# Minibinder variants against a class GN sortase

The target was a class GN sortase from Gammaproteobacteria.

Target sequence: MASALLLAANAAWLPAKAVLAQQLLQSSWRSAQADGRAHRPWPWADTHAVAKLVQPRLGVSQVVLAGDSGRPLAFGPGWAQSSAAPGSGLGTTVISGHRDTHFAWLRDVRREDAVTLETAQGPREFRVASMQVVDSRLHRIATGQDGAQLVLVTCWPFDAVAPRGPMRYVVTLVPV

Starting minibinder: MTKKELAKKLYYKLFMFVEELAYAEYEGKPVNAKDFLSKDDWKEIYKIAEKYSGKPYKNEANVTVAFFRYYFKNILNQ

A model of the two together, with the target as the first chain:
């Protein structure tokens, strides 16, 4: 009962958070595209925009932030900085997001869905090759592979209410 | 204080509150709105947002959306 009330109160603030993030994150991404430099979305932010994910069928347009843990994930999907930089073309780029917010749409992804990753080096086109559930304690996403893959990761299962477990939903995309 | 200066002050306070709410979801920490905004602050936020949108608001979350849209259109994006 108390957990449901806290979730409802937080959900009432989602539109306000979204309006703030949309304006400031999009502005910082446009600046980064223009000059190739990191731009903080606000002066005390401890992150910056590095890419933008676009999936037209599901209506997705999300600025991706540097960092895949901690506070950056409050505002959008995060690039795992141990993985290939978005647009580098040198191995696998890993992007993580919260299951219940930014990466909820991964539930509805289908094989062959088109995804554009806007990068500082221009747009990169991908198609969904596979989706799988993995145990994060036993499985590492390879980041040093040849070929430019994109991997999107979130917690699994999508309908869980309990705290995060070790299981992850992994969407693997390959260049078009 | 000018209307523009008041709006900027209110935007800053409101921004800090919404930012802390976002972190609290991730970190599991409580957030108290009165640490960021007074009752008088909320009265001014409602006044500005309702004038801009032409309609009343019943709760702080909805009026905050309206205030951010007002601020971005009229102050920040000039």
């Amino acid at each position: 009962m108390a957990s449901a009330l806290l979730l409802a109160a937080n959900a009432a603030w989602l539109p306000a958070k979204a309006v703030l993030a949309q304006q400031l994150l999009q502005s910082s991404w446009r600046s980064a595209q223009a000059d190739g430099r990191a731009h903080r979305p606000w002066p005390w932010a401890d992150t910056h925009a590095v890419a933008k994910l676009v999936q037209p069928r599901l209506g997705v347009s999300q600025v991706v932030l540097a960092g895949d843990s901690g506070r950056p994930l409050a505002f959008g999907p995060g690039w795992a900085q141990s993985s290939a930089a978005p647009g580098s073309g040198l191995g696998t780029t890993v992007i993580s997001g919260h299951r219940d917010t930014h990466f909820a749409w991964l539930r509805d992804v289908r094989r062959e869905d088109a995804v554009t990753l806007e990068t500082a080096q221009g747009p990169r086109e991908f198609r969904v090759a596979s989706m799988q559930v993995v145990d994060s304690r036993l499985h590492r996403i390879a980041t040093g592979q040849d070929g430019a893959q994109l991997v999107l990761v979130t917690c699994w299962p999508f309908d869980a209410v309990a705290p995060r477990g070790p299981m992850r939903y992994v969407v693997t995309l390959v260049p078009v | 204080m000018t209307k523009k200066e008041l709006a900027k002050k209110l935007y800053y306070k409101l921004f800090m509150f919404v930012e802390e709410l976002a972190y609290a979801e991730y970190e599991g920490k409580p957030v108290n709105a009165k640490d960021f905004l007074s009752k008088d602050d909320w009265k001014e936020i409602y006044k500005i947002a309702e004038k801009y949108s032409g309609k009343p608001y019943k709760n702080e979350a909805n009026v905050t959306v309206a205030f951010f849209r007002y601020y971005f259109k009229n102050i920040l994006n000039q």

All structures here were modeled, and every statement about binding is a prediction drawn from those models, not a measurement.

## M16K

M16K, in the binder's first helix, was predicted to improve binding, and this variant became the parent. Like methionine, lysine lay against the target's loop residue W44. It may have suited the site because it keeps a long aliphatic stem and adds a positive charge, which an aromatic ring can attract.

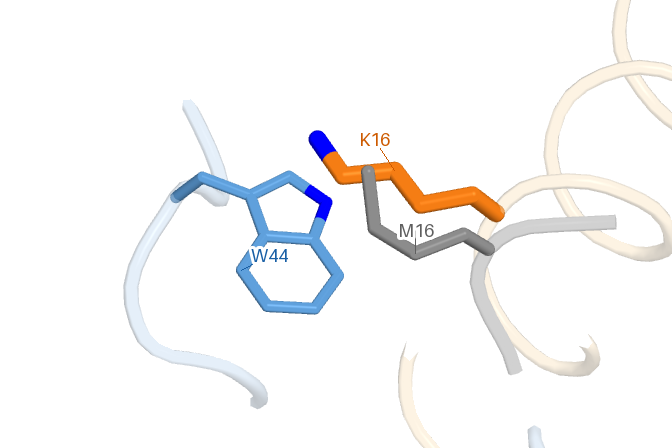
M16K beside target W44, with the old side chain gray, the new one orange and target residues blue. Dashes in these pictures mark polar contacts in a single prediction; a bond that most other predictions lack is treated as absent in the text.

## P30K and A61P

Together, P30K in a loop and A61P in the third helix were predicted to impair binding severely. In the parent, P30 had grazed target L6, and A61 had rested on target A12 and W13. The variant gave no reliable bound structure. Moving prolines can alter the backbone, but this pair alone could not show which change mattered.

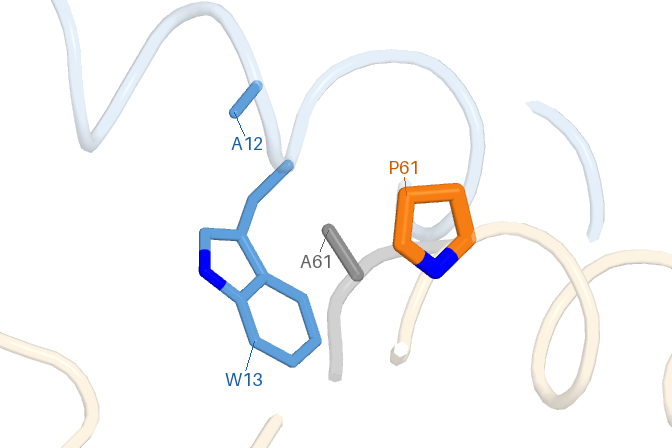
A61P near target A12 and W13, with the variant laid onto the parent's pose.

## V65T

V65T, in the third helix, left predicted binding about the same and was not kept. Valine had touched target P15 and A16. The similarly shaped threonine stayed on P15 and hydrogen-bonded to the backbone of A16, perhaps offsetting the loss of nonpolar surface.

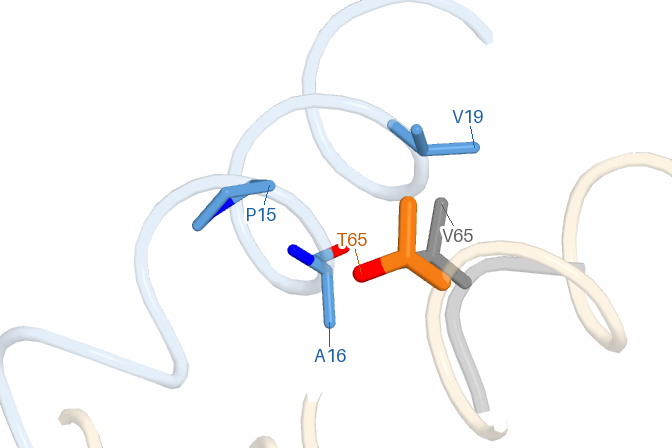
V65T with target P15, A16 and V19.

## E20D and A61R

The variant carrying E20D and A61R was expected to be a much weaker binder. E20, in the first helix, had formed a salt bridge with target R71, whereas the shorter aspartate made no lasting contact. Arginine at 61 still met target A12 and W13. The lost charge pair, the added bulk or both could have been responsible.

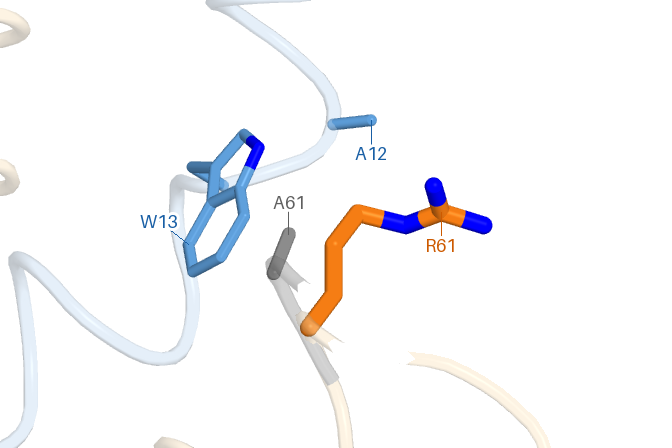
A61R beside target A12 and W13.

## Y11L and V18L

Y11L with V18L, both in the first helix, was predicted to impair binding greatly. Y11 had only brushed target L20 and L24, and leucine lost that touch. L18 kept valine's partners, target W13, A16, K17 and L20, while binder A22 lost contact with K17. Leucine branches farther from the backbone than valine and may have fitted less well, though its effect was not isolated.

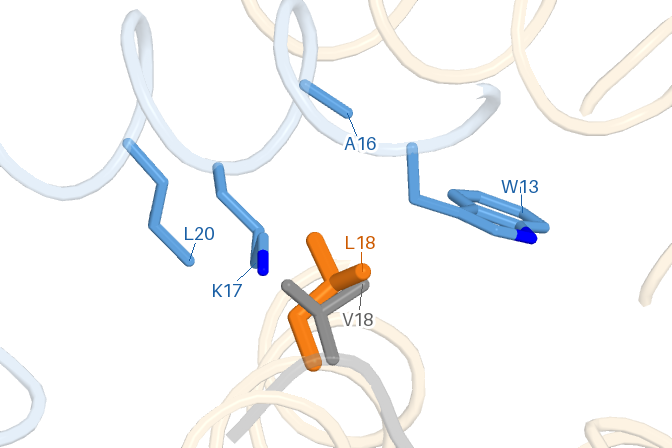
V18L among target W13, A16, K17 and L20.

## F68Q

F68Q, in the third helix, made for a far weaker predicted binder. Phenylalanine had covered A16 and L20 on the target's helix, and with glutamine the complex could not be modeled with confidence. A polar amide was probably a poor substitute on this nonpolar surface.

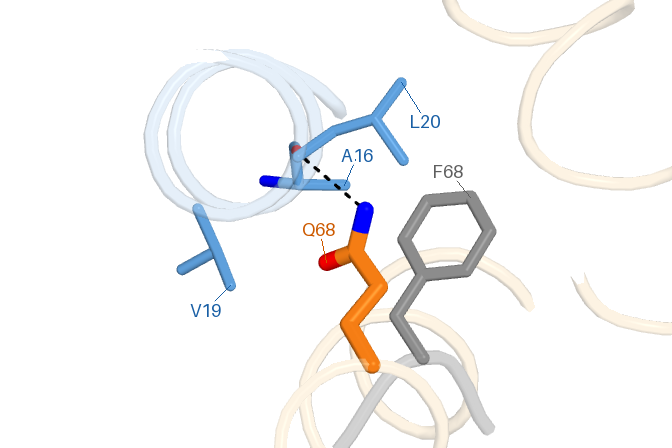
F68Q with target A16, V19 and L20.

## A61P

On its own, A61P had little effect on predicted binding, and the parent stayed. Proline sat against target A12 and W13 as alanine had, plausibly tolerated because helices accept it near their start. This suggested that the earlier loss with P30K came from that change or from the combination.

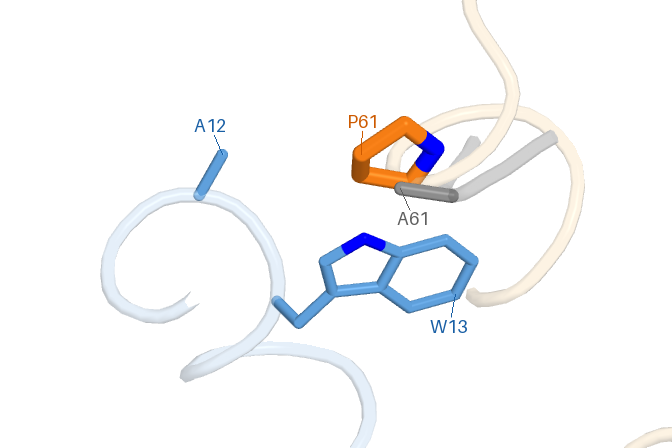
A61P against target A12 and W13.

## V18A

V18A was predicted to impair binding sharply. Valine had nestled among target W13, A16, K17 and L20, and the alanine variant had no dependable placement on the target. Trimming the side chain to a methyl group likely left a gap in the middle of the interface.

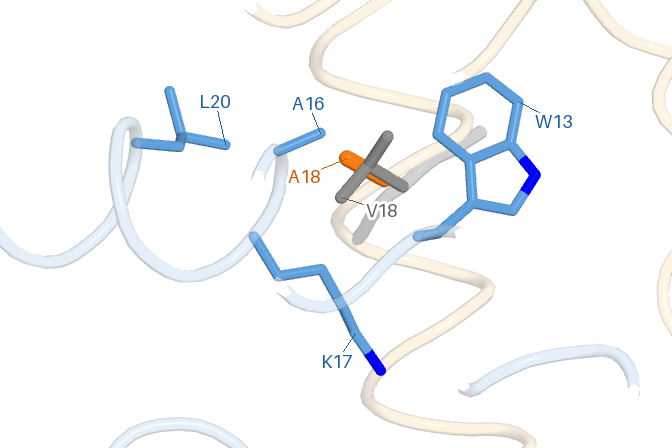
V18A among target W13, A16, K17 and L20.

## E19R and E25D

With E19R and E25D in the first helix, the design was expected to be a much weaker binder. E19 had hydrogen-bonded to target W42 and W44 and touched target F75. Arginine held none of these contacts, and binder K16 also left W44. D25 preserved the salt bridge to target K17. E19R was thus the likelier cause, since arginine cannot accept hydrogen bonds from tryptophan as a carboxylate can, but the changes were not separated.

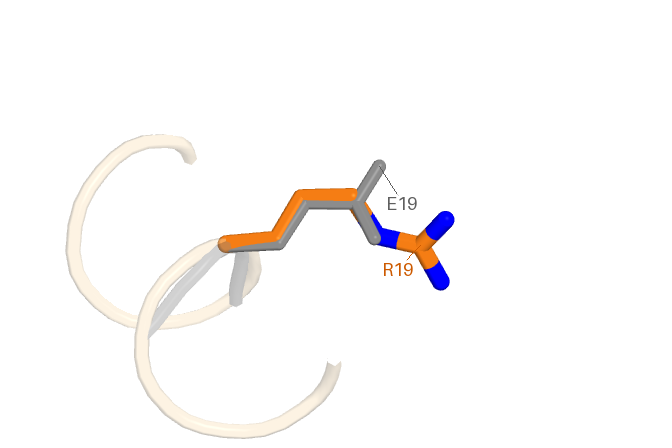
E19R, with the parent laid onto the variant's pose and no target residue near enough to draw.

## F72Y

A large loss of binding was predicted for F72Y, in the third helix. Phenylalanine had spanned target V19, L20, Q23 and L24, whereas tyrosine yielded no trustworthy complex. The added hydroxyl may have lacked room or a polar partner in this mostly hydrophobic patch.

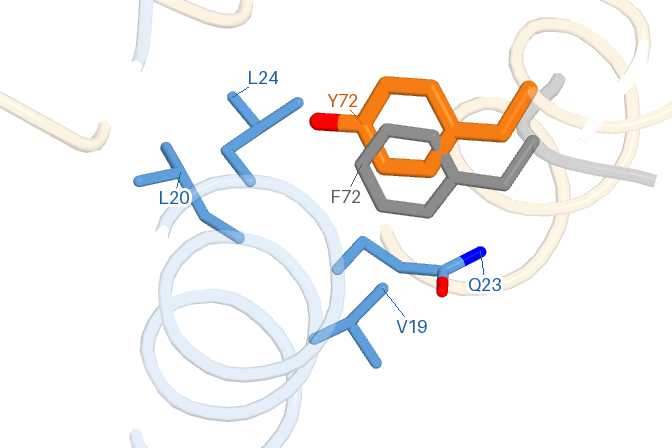
F72Y with target V19, L20, Q23 and L24.

## L76F

L76F, near the end of the third helix, was expected to give a stronger binder and was carried forward with M16K. Leucine had scarcely reached target L24, but phenylalanine settled against it. The larger ring probably extended the hydrophobic contact along the target's helix.

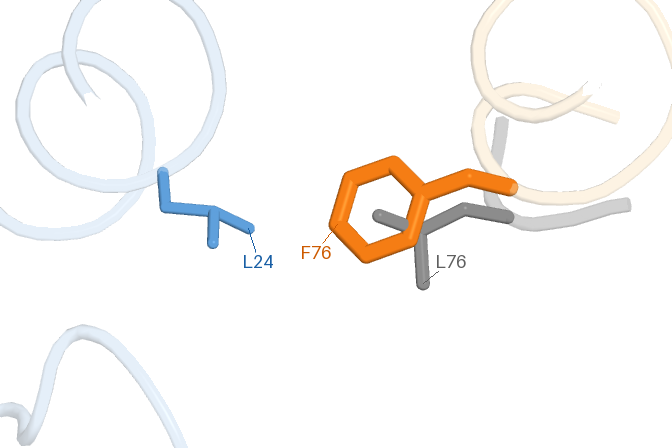
L76F beside target L24.

## Y26F

Predicted binding barely moved with Y26F, in the first helix, so tyrosine was retained. The ring still lay on target A74 and H98, but the hydrogen bond to target T101 disappeared, as did the one between binder E19 and target W42. The hydroxyl apparently added little overall.

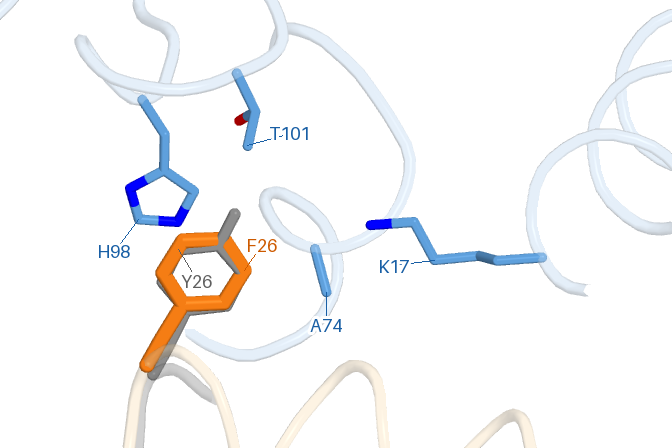
Y26F with target K17, A74, H98 and T101.

## F72I

F72I was predicted to impair binding heavily. The parent's ring had lain across target V19, L20, Q23 and L24, and the isoleucine variant could not be placed reliably. Hydrophobicity alone seemed insufficient here, as a shorter, branched side chain probably could not cover the same surface.

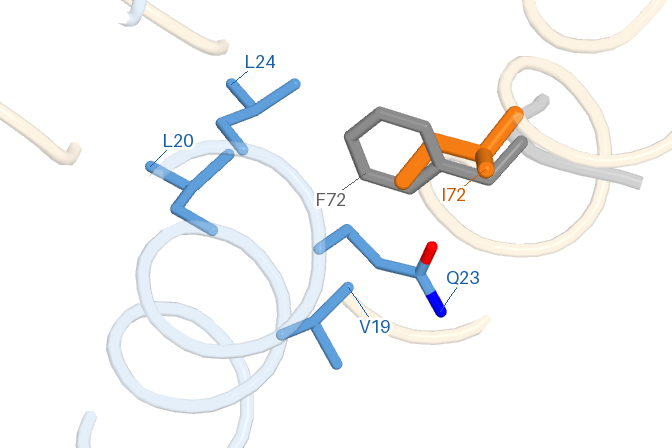
F72I with target V19, L20, Q23 and L24.

## F15L and V18I

F15L and V18I, in the first helix, were together predicted to improve binding, and both entered the parent. L15 kept phenylalanine's contacts with target L20, L24, W42 and W44. I18 stayed on target W13, K17 and L20 but no longer touched A16. Binder Y12, E19 and L21 gained packing against target P43, W42 and N10, respectively.

Isoleucine enlarges valine while keeping its branch near the backbone, so the pair may have seated the helix better, though neither change could be credited alone. The salt bridge from binder E20 to target R71 was lost, suggesting it was dispensable.

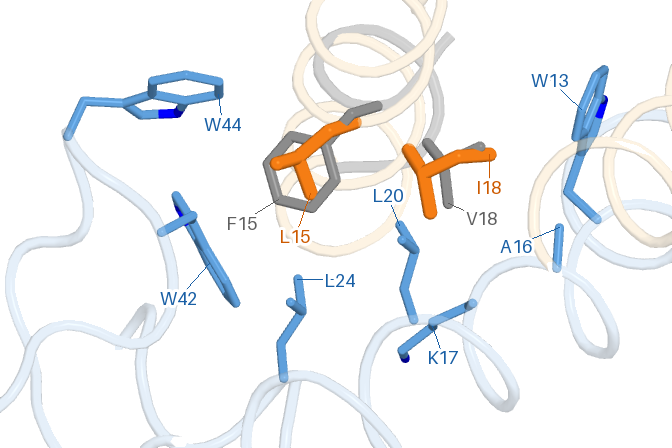
F15L and V18I with target W13, A16, K17, L20, L24, W42 and W44.

## F72Y with L15, I18 and F76

In the updated parent, F72Y was again expected to give a weaker binder, though by a smaller margin. This time the model showed tyrosine touching target V19 and Q23 but missing L20 and L24. That fitted the idea that the hydroxyl kept the ring from settling onto the leucines.

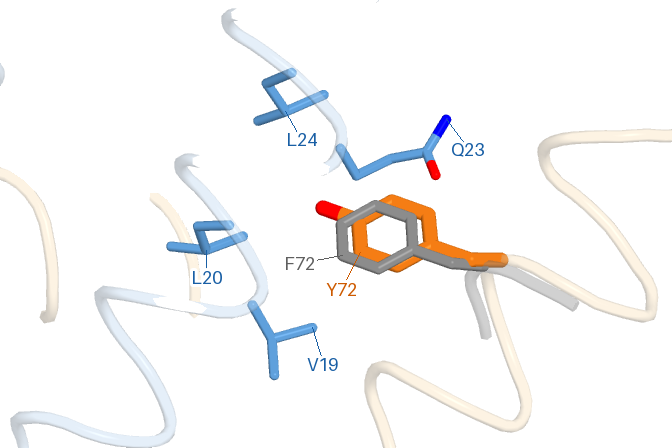
F72Y near target V19, L20, Q23 and L24.

## L21I and N32S

L21I in the first helix and N32S in a loop produced no clear shift in predicted binding, and neither was adopted. Isoleucine kept leucine's contacts with target N10 and W13, and neither residue at 32 engaged the target steadily.

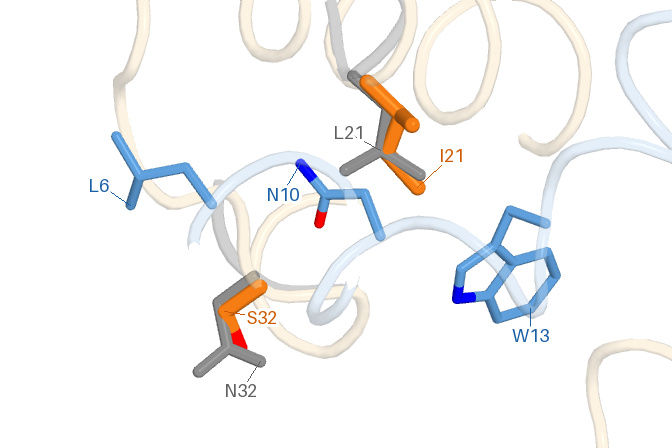
L21I and N32S, with target L6, N10 and W13.

## K16Y

K16Y was predicted to impair binding. Tyrosine touched target W44, as lysine and methionine had, so the contacts did not explain the difference. Lysine's advantage over both was consistent with a benefit from positive charge beside the tryptophan.

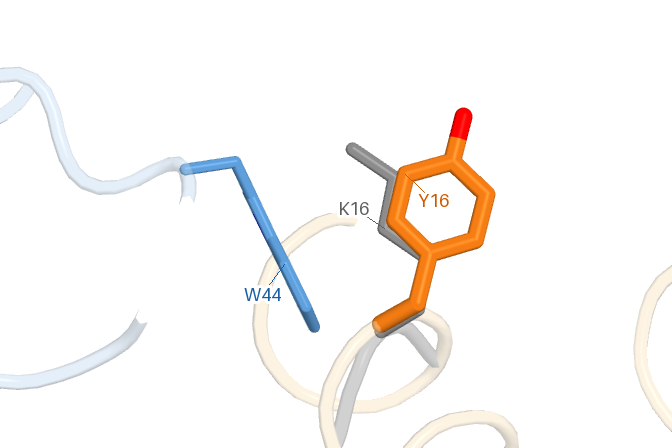
K16Y beside target W44.

## E25H and E60S

The variant with E25H and E60S was expected to bind about as well as the parent and did not replace it. Histidine traded the salt bridge with target K17 for a hydrogen bond to target D100. Serine, early in the third helix, still touched target W13. One polar contact may simply have compensated for the other.

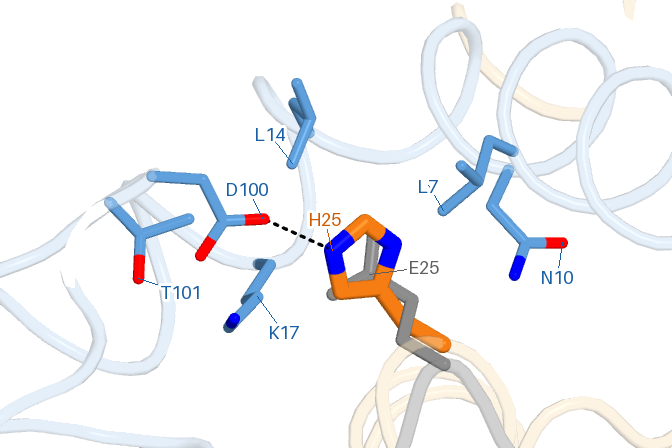
E25H with target L7, N10, L14, K17, D100 and T101.

## The final design

The best design carried F15L, M16K, V18I and L76F. It was expected to be a much stronger binder than the start, and its interface was modeled with confidence.

Final sequence: MTKKELAKKLYYKLLKFIEELAYAEYEGKPVNAKDFLSKDDWKEIYKIAEKYSGKPYKNEANVTVAFFRYYFKNIFNQ

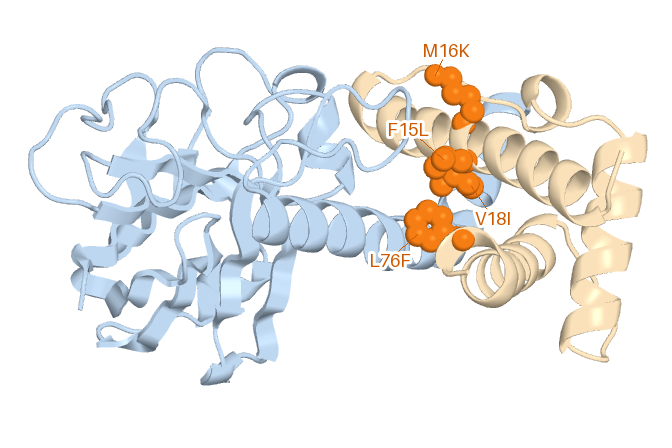
The final complex, with the target pale blue, the binder pale orange and side chains that differ from the start as orange spheres.

## What the target wants from a binder

The predictions favored close hydrophobic coverage of the target's helix from W13 to L24 by the binder's first and third helices. That meant valine or isoleucine at binder position 18 and phenylalanine at 68, 72 and 76, with leucine at 15 favored in combination with I18. At the target's W42 and W44 loop, they favored lysine at binder position 16 and, less certainly, a hydrogen-bonding glutamate at 19.

Binder positions 21, 25, 26, 32, 60, 61 and 65 tolerated the V65T, A61P, Y26F, L21I with N32S, and E25H with E60S changes, and individual salt bridges appeared expendable. The predictions argued against alanine at 18, glutamine at 68, tyrosine or isoleucine at 72, and tyrosine at 16. P30K, E20D, A61R, Y11L, V18L, E19R and E25D also warrant caution, although each was tested only as part of a pair.